The target is protein-lysine N-methyltransferase from Saccharolobus islandicus.

Target sequence: MSYVPHVPYVPTPEKVVRRMLEIAKVSQDDIVYDLGCGDGRIIITAAKDFNVKKAVGVEINDERIREALANIEKNGVTGRASIVKGNFFEVDISEATVVTMFLLTNVNEMLKPKLEKELKPGTRVVSHEFEIRGWNPKEVIKVEDGNMNHTVYLYVIGEHK

Starting minibinder sequence: QSKSGFVLDEIQDYLKILRAYKKELKSKGKSVDDVDDLIKDFEKLKDRIKEFRKNHSPEDDESEELDQIIARVEQLANKMQEVISRN

Nothing here was measured: every structure and every outcome is a computed prediction.

When the first trial introduced Asp9Val, the result was tighter predicted binding. In the binder's first helix, Asp9 had formed a salt bridge with target Arg133. Valine gave up that charge pair and instead packed against target Thr105, Asn106 and Arg133, which suggests that a compact, nonpolar side chain suited this spot better than an acid. The variant became the template, meaning the best design so far and the basis for the next trial.

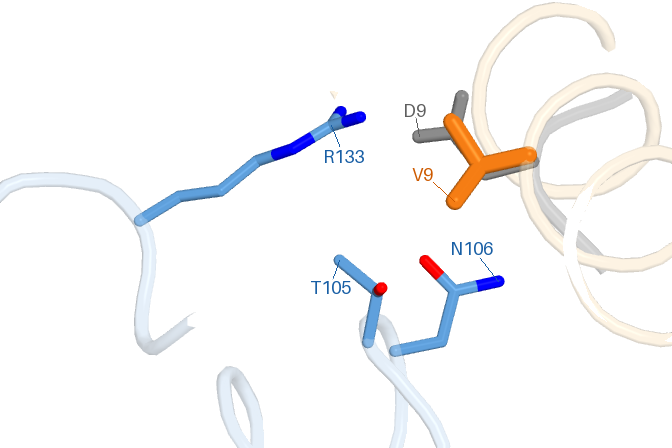
Asp9Val, with the old side chain in gray, the new one in orange, and target Thr105, Asn106 and Arg133 in blue. Here and below, any dashes link polar atoms that lie close in one sampled model; the discussion ignores those that don't recur across predictions.

For Lys3Leu, Lys23Gly, Asp61Thr and Ser85Asp together, the predicted change in binding was a slight increase. Binder position 3 lost its contact with target Met1. Lys23 had rested on target Met148, whereas glycine only grazed that residue and its neighbor Asn147. Binder positions 61 and 85 had no lasting contact before or after. These contacts do not explain the small gain, but all four substitutions entered the template.

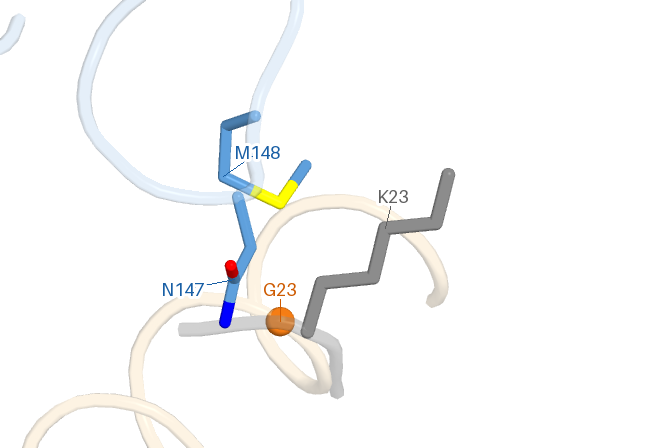
Lys23Gly beside target Asn147 and Met148.

The variant carrying Val9Glu, Tyr14Leu, Ala20Ser and Ile84Val was predicted to associate about as readily as the template, which stayed unchanged. Glu9 restored the salt bridge to target Arg133 but let go of Asn106. Leu14, also in the first helix, kept tyrosine's packing against target Pro8 and Leu104 while losing its hydrogen bond to the His6 backbone. Ser20 only skimmed the target, and Val84 still met target Val10.

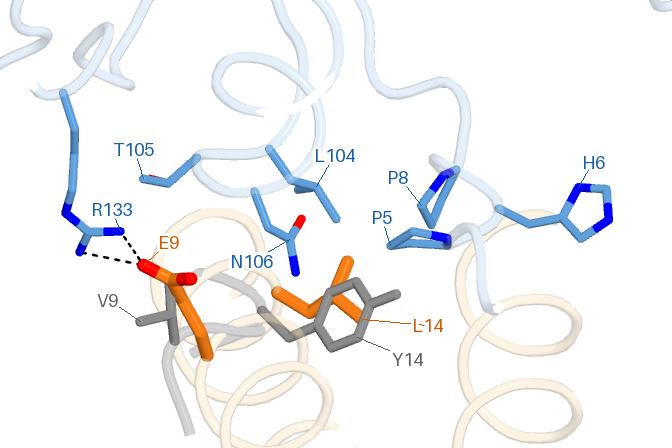
Tyr14Leu and Val9Glu with target His6, Pro8, Leu104, Thr105, Asn106 and Arg133.

Relative to the template, Phe6Met, Tyr14Leu, Gly23Lys and Ile84Val made the modelled interaction neither stronger nor weaker. Phe6, early in the first helix, had lain against target Tyr3, Pro5 and Asn106. Methionine retained the Tyr3 contact and the backbone hydrogen bond to Asn106. The restored Lys23 reached target Met148 again, but the set brought no net benefit and was dropped.

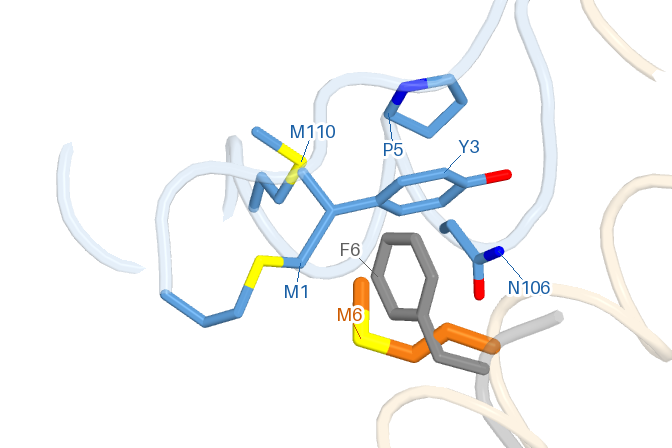
Phe6Met among target Met1, Tyr3, Pro5, Asn106 and Met110.

With Val9Asp, Tyr14Leu, Glu59Asp and Asn87Gln introduced, predicted binding held steady. Asp9 traded valine's packing for the original salt bridge to target Arg133, while binder loop positions 59 and 87 made no stable contact. Undoing the first trial's substitution might have been expected to hurt. New contacts from binder Leu3 and Val7 to target Tyr3 may have compensated, though this trial could not separate the effects. The template stood.

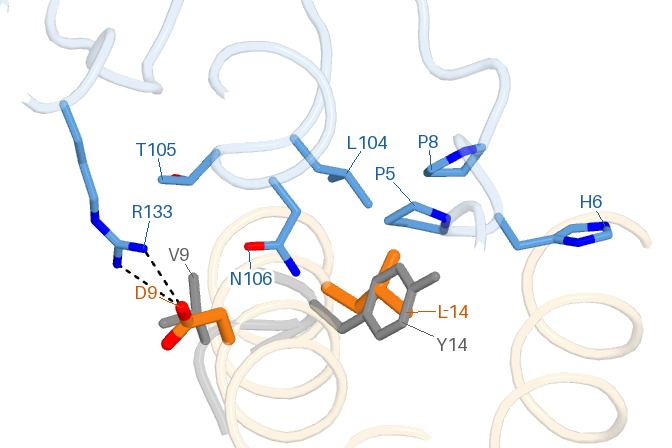
Tyr14Leu and Val9Asp near target His6, Pro8, Leu104, Thr105, Asn106 and Arg133.

For Ser27Gln alone, the computed change in binding was essentially nil. Far along the first helix, serine had brushed target Asn147, and the longer glutamine brushed Asp145 and Gly146 as well. The position seemed too peripheral for the extra reach to matter, and serine stayed.

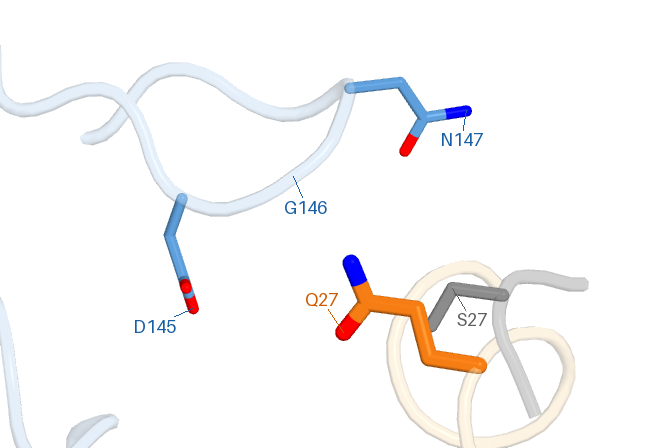
Ser27Gln next to target Asp145, Gly146 and Asn147.

The Tyr14Leu single variant was predicted to associate about as readily as the template and was set aside. Lacking a hydroxyl, leucine could not hydrogen bond to the backbone of target His6, but it still covered Pro8 and Leu104. Meanwhile, binder Glu10 picked up hydrogen bonds to target His6. Nonpolar packing therefore looked like the main job of position 14, with the polar contact replaceable.

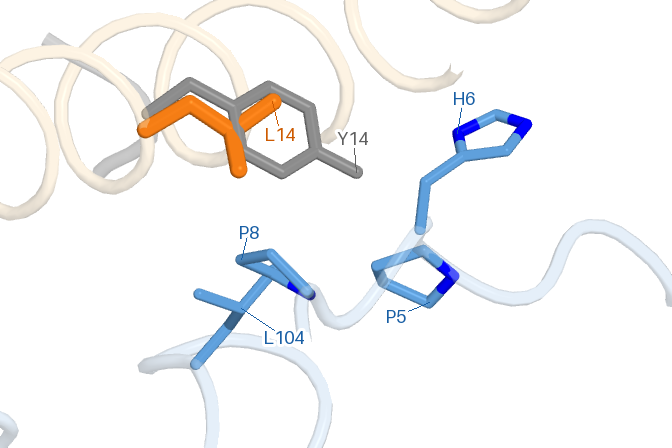
Tyr14Leu facing target Pro5, His6, Pro8 and Leu104.

Compared with the template, Ile17Phe made the predicted interaction far weaker. From the first helix, isoleucine had fitted against target Pro8 and Phe130, and phenylalanine additionally reached Tyr9, Val10 and Phe102. Yet the binder's third helix lost contacts, including Ala77 against target His6 and the Gln81 hydrogen bond to the backbone of target Tyr9. The bulky ring probably wedged that helix away, so one residue touched more of the target while the whole binder fitted less well. Isoleucine was retained.

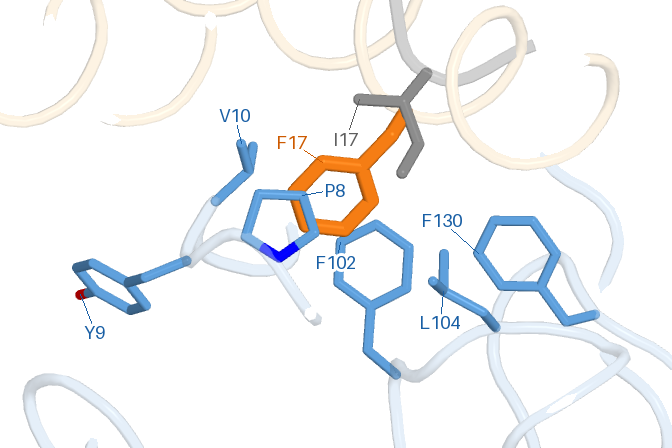
Ile17Phe amid target Pro8, Tyr9, Val10, Phe102, Leu104 and Phe130.

Introducing Phe6Met by itself left predicted binding steady. The flexible methionine lay against target Met1 in place of the ring's contacts with Tyr3, Pro5 and Asn106, and the backbone hydrogen bond to Asn106 survived. An aromatic ring was apparently not essential here, but the template kept it.

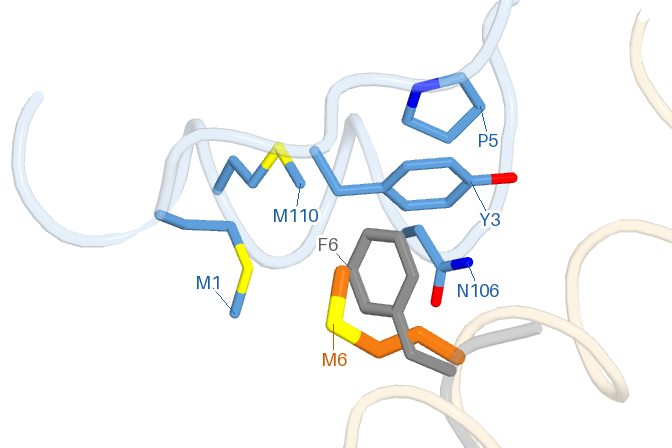
Phe6Met with target Met1, Tyr3, Pro5 and Asn106.

For Val9Glu alone, the predicted change in binding was a decrease, so valine stayed. Glutamate packed against target Thr105 and Asn106 and paired with Arg133, while binder Gln81 lost its hydrogen bond to target His6. That bond had also vanished in neutral trials, making it a poor explanation. More plausibly, the salt bridge did not repay the cost of stripping water from a carboxylate, a penalty that accompanying substitutions may have masked when acids were tried here in combination.

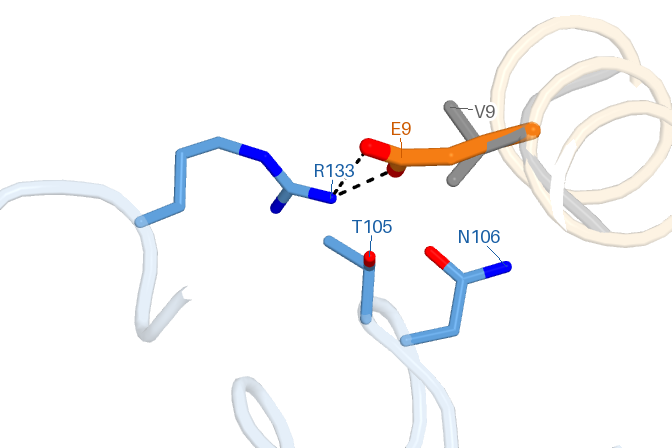
Val9Glu beside target Thr105, Asn106 and Arg133.

A variant with Tyr14Leu, Glu24Lys, Arg48Lys and Ile84Val was expected to associate about as readily as the template. Leu14 preserved the packing against target Pro8 and Leu104, as Val84 did against Val10. Binder position 24 lost only a glancing touch on target Met148, and position 48, in the second helix, did not engage the target. None was carried forward from this trial.

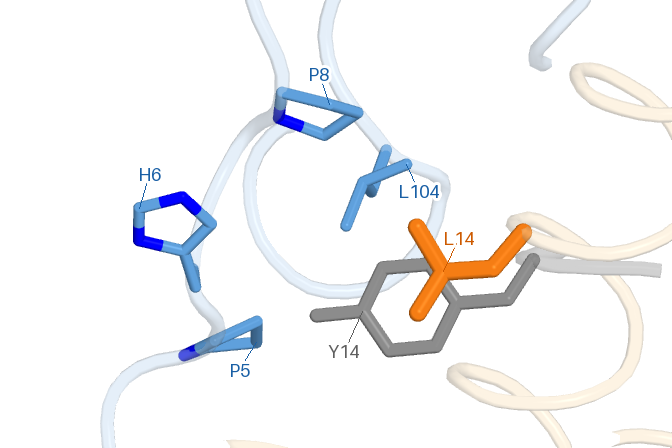
Tyr14Leu alongside target Pro5, His6, Pro8 and Leu104.

Relative to the template, Gln1Asp, Lys16Tyr, Met80Ile and Gln81Ser made the modelled interaction weaker. Lys16 had leaned on target Phe130, and tyrosine added packing against Glu129 and Met148, plus hydrogen bonds to Glu129, His150 and the Asn149 backbone. Ile80 still met target Pro8, and Asp1 made no lasting contact. The short Ser81, however, lost glutamine's packing and backbone hydrogen bond with target Tyr9. That loss may have outweighed the gains, although no substitution was isolated. The set was discarded.

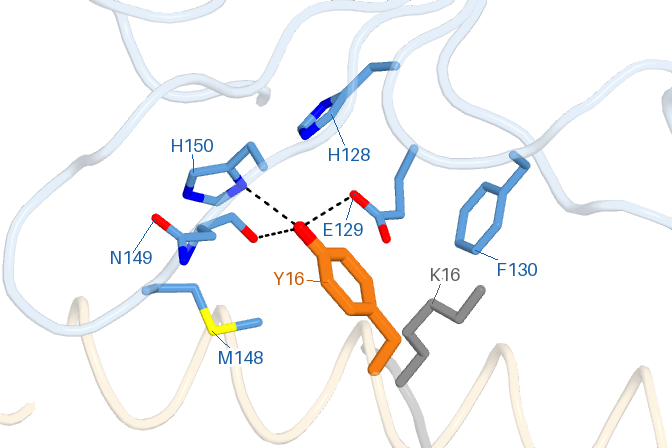
Lys16Tyr with target Glu129, Phe130, Met148, Asn149 and His150.

When Ala77Ser was introduced, computed binding stayed about level. Both small side chains sat against target His6 from the third helix, and the added hydroxyl found no hydrogen bond to the target. Alanine remained in the template.

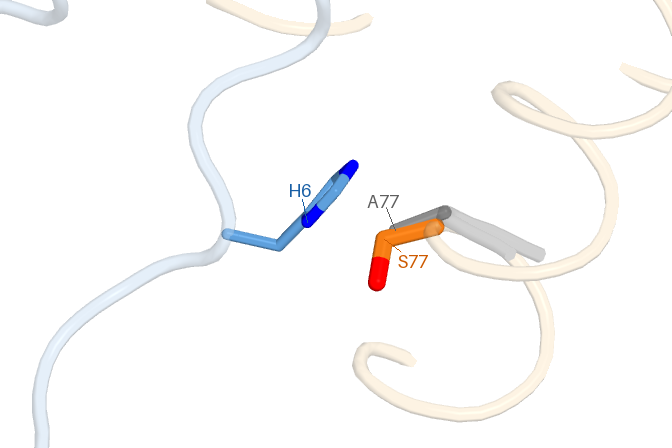
Ala77Ser next to target His6.

For Phe6Met, Tyr14Leu, Ala20Ser and Glu74Asp, the predicted change in binding was negligible. Glu74 had scarcely reached target Tyr3, whereas aspartate packed against His6 and hydrogen bonded to it. Met6 added a backbone hydrogen bond to target Tyr3, but Leu14 lost touch with target Leu104, as did binder Ile70 with target Tyr3. Gains and losses may have cancelled, and the template was unchanged.

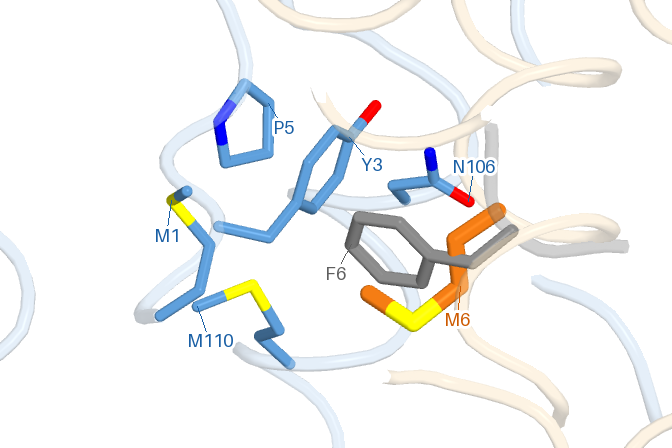
Phe6Met near target Tyr3, Pro5, Asn106 and Met110.

The variant combining Asp13Trp, Arg19Leu, Ser27His and Ile70Val was predicted to associate far less readily than the template and was rejected. It could not be placed reliably on the target, so only the old contacts offered clues. Asp13, in the first helix, had hydrogen bonded to both the backbone and side chain of target Thr105 while resting against Phe130. Ile70 had touched target Tyr3, and the other two positions had little or no contact. Replacing a small polar anchor with tryptophan was the likeliest cause, but it was not tested alone.

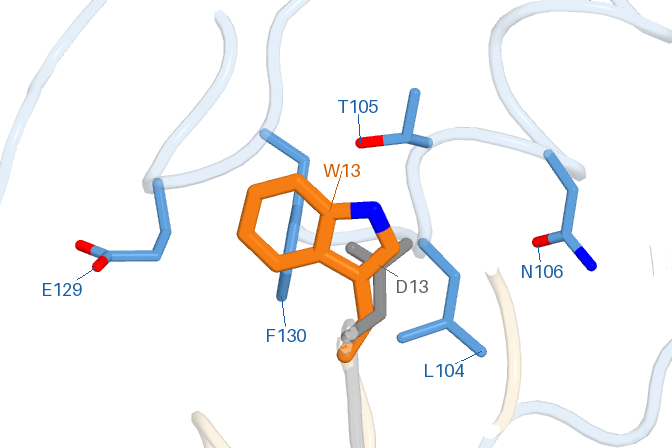
Asp13Trp with target Leu104, Thr105, Asn106, Glu129 and Phe130.

Against the template, Phe6Ala, Glu74Val, Met80Phe and Ile84Asn made the predicted interaction much weaker. Ala6 kept the backbone hydrogen bond to target Asn106 but none of the ring's packing, and Val74 had no stable contact. Phe80 spread from target Pro8 onto Val10, while the polar Asn84 left Val10 for Tyr9. Binder Gln81 also lost its hydrogen bonds to target His6 and Tyr9. Lost nonpolar contact and crowding along the third helix could both have contributed, and nothing was kept.

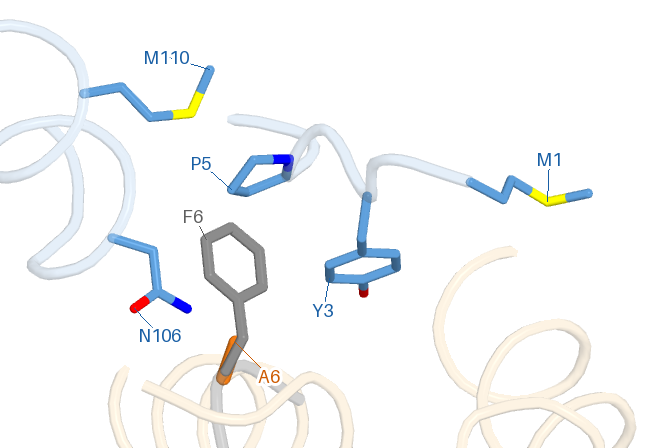
Phe6Ala among target Met1, Tyr3, Pro5, Asn106 and Met110.

Introducing Phe6Met, Tyr14Leu, Gly23Lys and Ser63Ala gave steady predicted binding. Met6 joined binder Leu3 and Val7 around target Tyr3, while binder Ile70 lost its contact there. Leu14 covered target Pro8 and Leu104, Lys23 returned to target Met148, and Ala63 sat in a loop without a target partner. The contacts seemed redistributed to little effect, and the template stood.

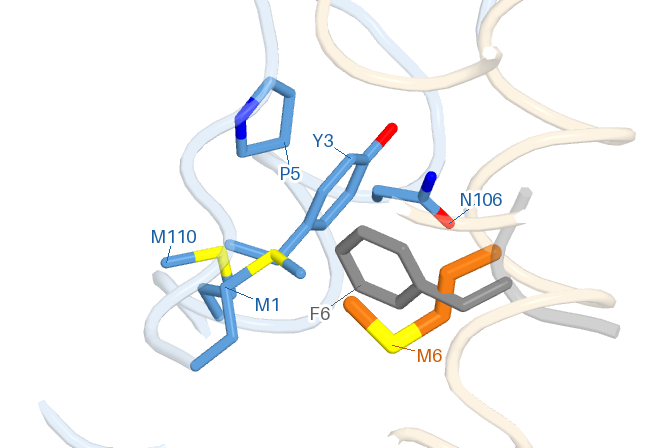
Phe6Met beside target Met1, Tyr3, Pro5 and Asn106.

For Phe6Met, Tyr14Leu, Asp67Lys and Val73Leu, the predicted change in binding was an increase. Met6 lay against target Tyr3 and Asn106, and Leu14 against Pro8 and Leu104. In the third helix, Val73 had only grazed target Tyr3, but the longer leucine settled against His6. Since the first two substitutions had been neutral alone and in other sets, this new contact is an appealing explanation. Still, Lys67 reversed a charge, which can matter even without direct contact, so the credit could not be assigned. All four entered the template.

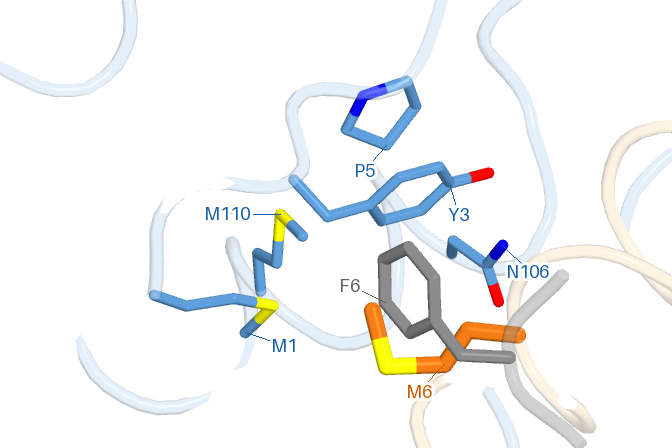
Phe6Met facing target Tyr3, Pro5, Asn106 and Met110.

The variant with Gln1Met, Thr61Asp, Ala71Glu and Ile84Val was predicted to associate about as readily as the new template. The methionine at binder position 1 merely skimmed target Asn106 and Arg133, and binder positions 61 and 71 had no lasting contact. Val84 again preserved isoleucine's packing against target Val10. The set was not adopted.

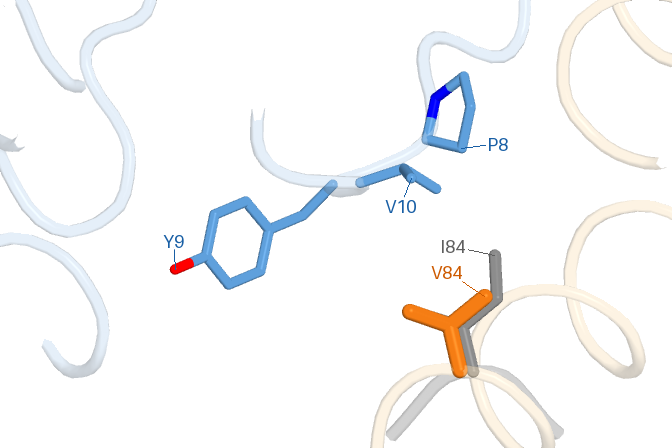
Ile84Val next to target Pro8, Tyr9 and Val10.

The best design overall came from the eighteenth trial and carried Lys3Leu, Phe6Met, Asp9Val, Tyr14Leu, Lys23Gly, Asp61Thr, Asp67Lys, Val73Leu and Ser85Asp. It was predicted to bind far better than the starting design, with a confidently modelled interface.

Final sequence: QSLSGMVLVEIQDLLKILRAYKGELKSKGKSVDDVDDLIKDFEKLKDRIKEFRKNHSPEDTESEELKQIIARLEQLANKMQEVIDRN

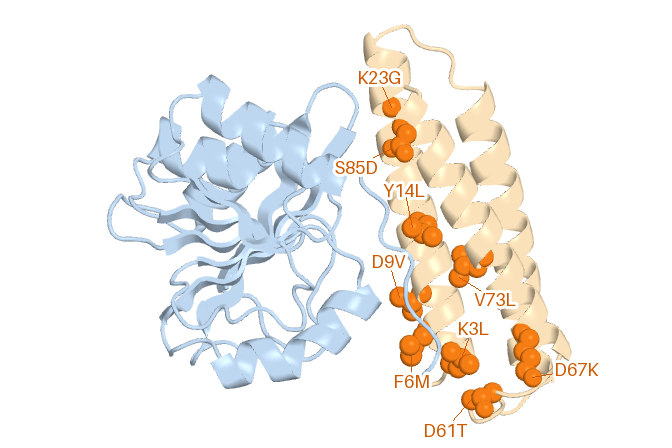
The whole final complex, with the target in pale blue, the binder in pale orange, and side chains that differ from the start as orange spheres.

For this target, the predictions favor a binder whose first and third helices cover the target's loop from Tyr3 to Val10, with the first helix also spanning the patch formed by Leu104 to Asn106, Glu129, Phe130 and Arg133. On that first helix, they favor a sizeable nonpolar residue such as methionine or phenylalanine at position 6, valine at 9, leucine or tyrosine at 14, and isoleucine at 17, with Leu3 and Val7 lying against target Tyr3. Polar contacts complete the modelled face: binder Glu10 bonds to target Tyr3 and His6, binder Asp13 to target Thr105, and binder Lys16 to target Glu129.

On the third helix, the favored arrangement puts Leu73, an acid at 74 and a small residue at 77 against target His6. Binder Met80 meets target Pro8, Gln81 reaches the backbone of target Tyr9, and isoleucine or valine at 84 covers target Val10.

The predictions argue most directly against an aromatic ring at binder position 17 and, less strongly, an acid at 9. Evidence from combined substitutions also cautions against bulk at 13, shrinking 6 or 81, and pairing a larger residue at 80 with a polar one at 84. An extra salt bridge or a longer list of contacts did not reliably improve predicted binding, so each substitution is best judged by what happens to the whole interface.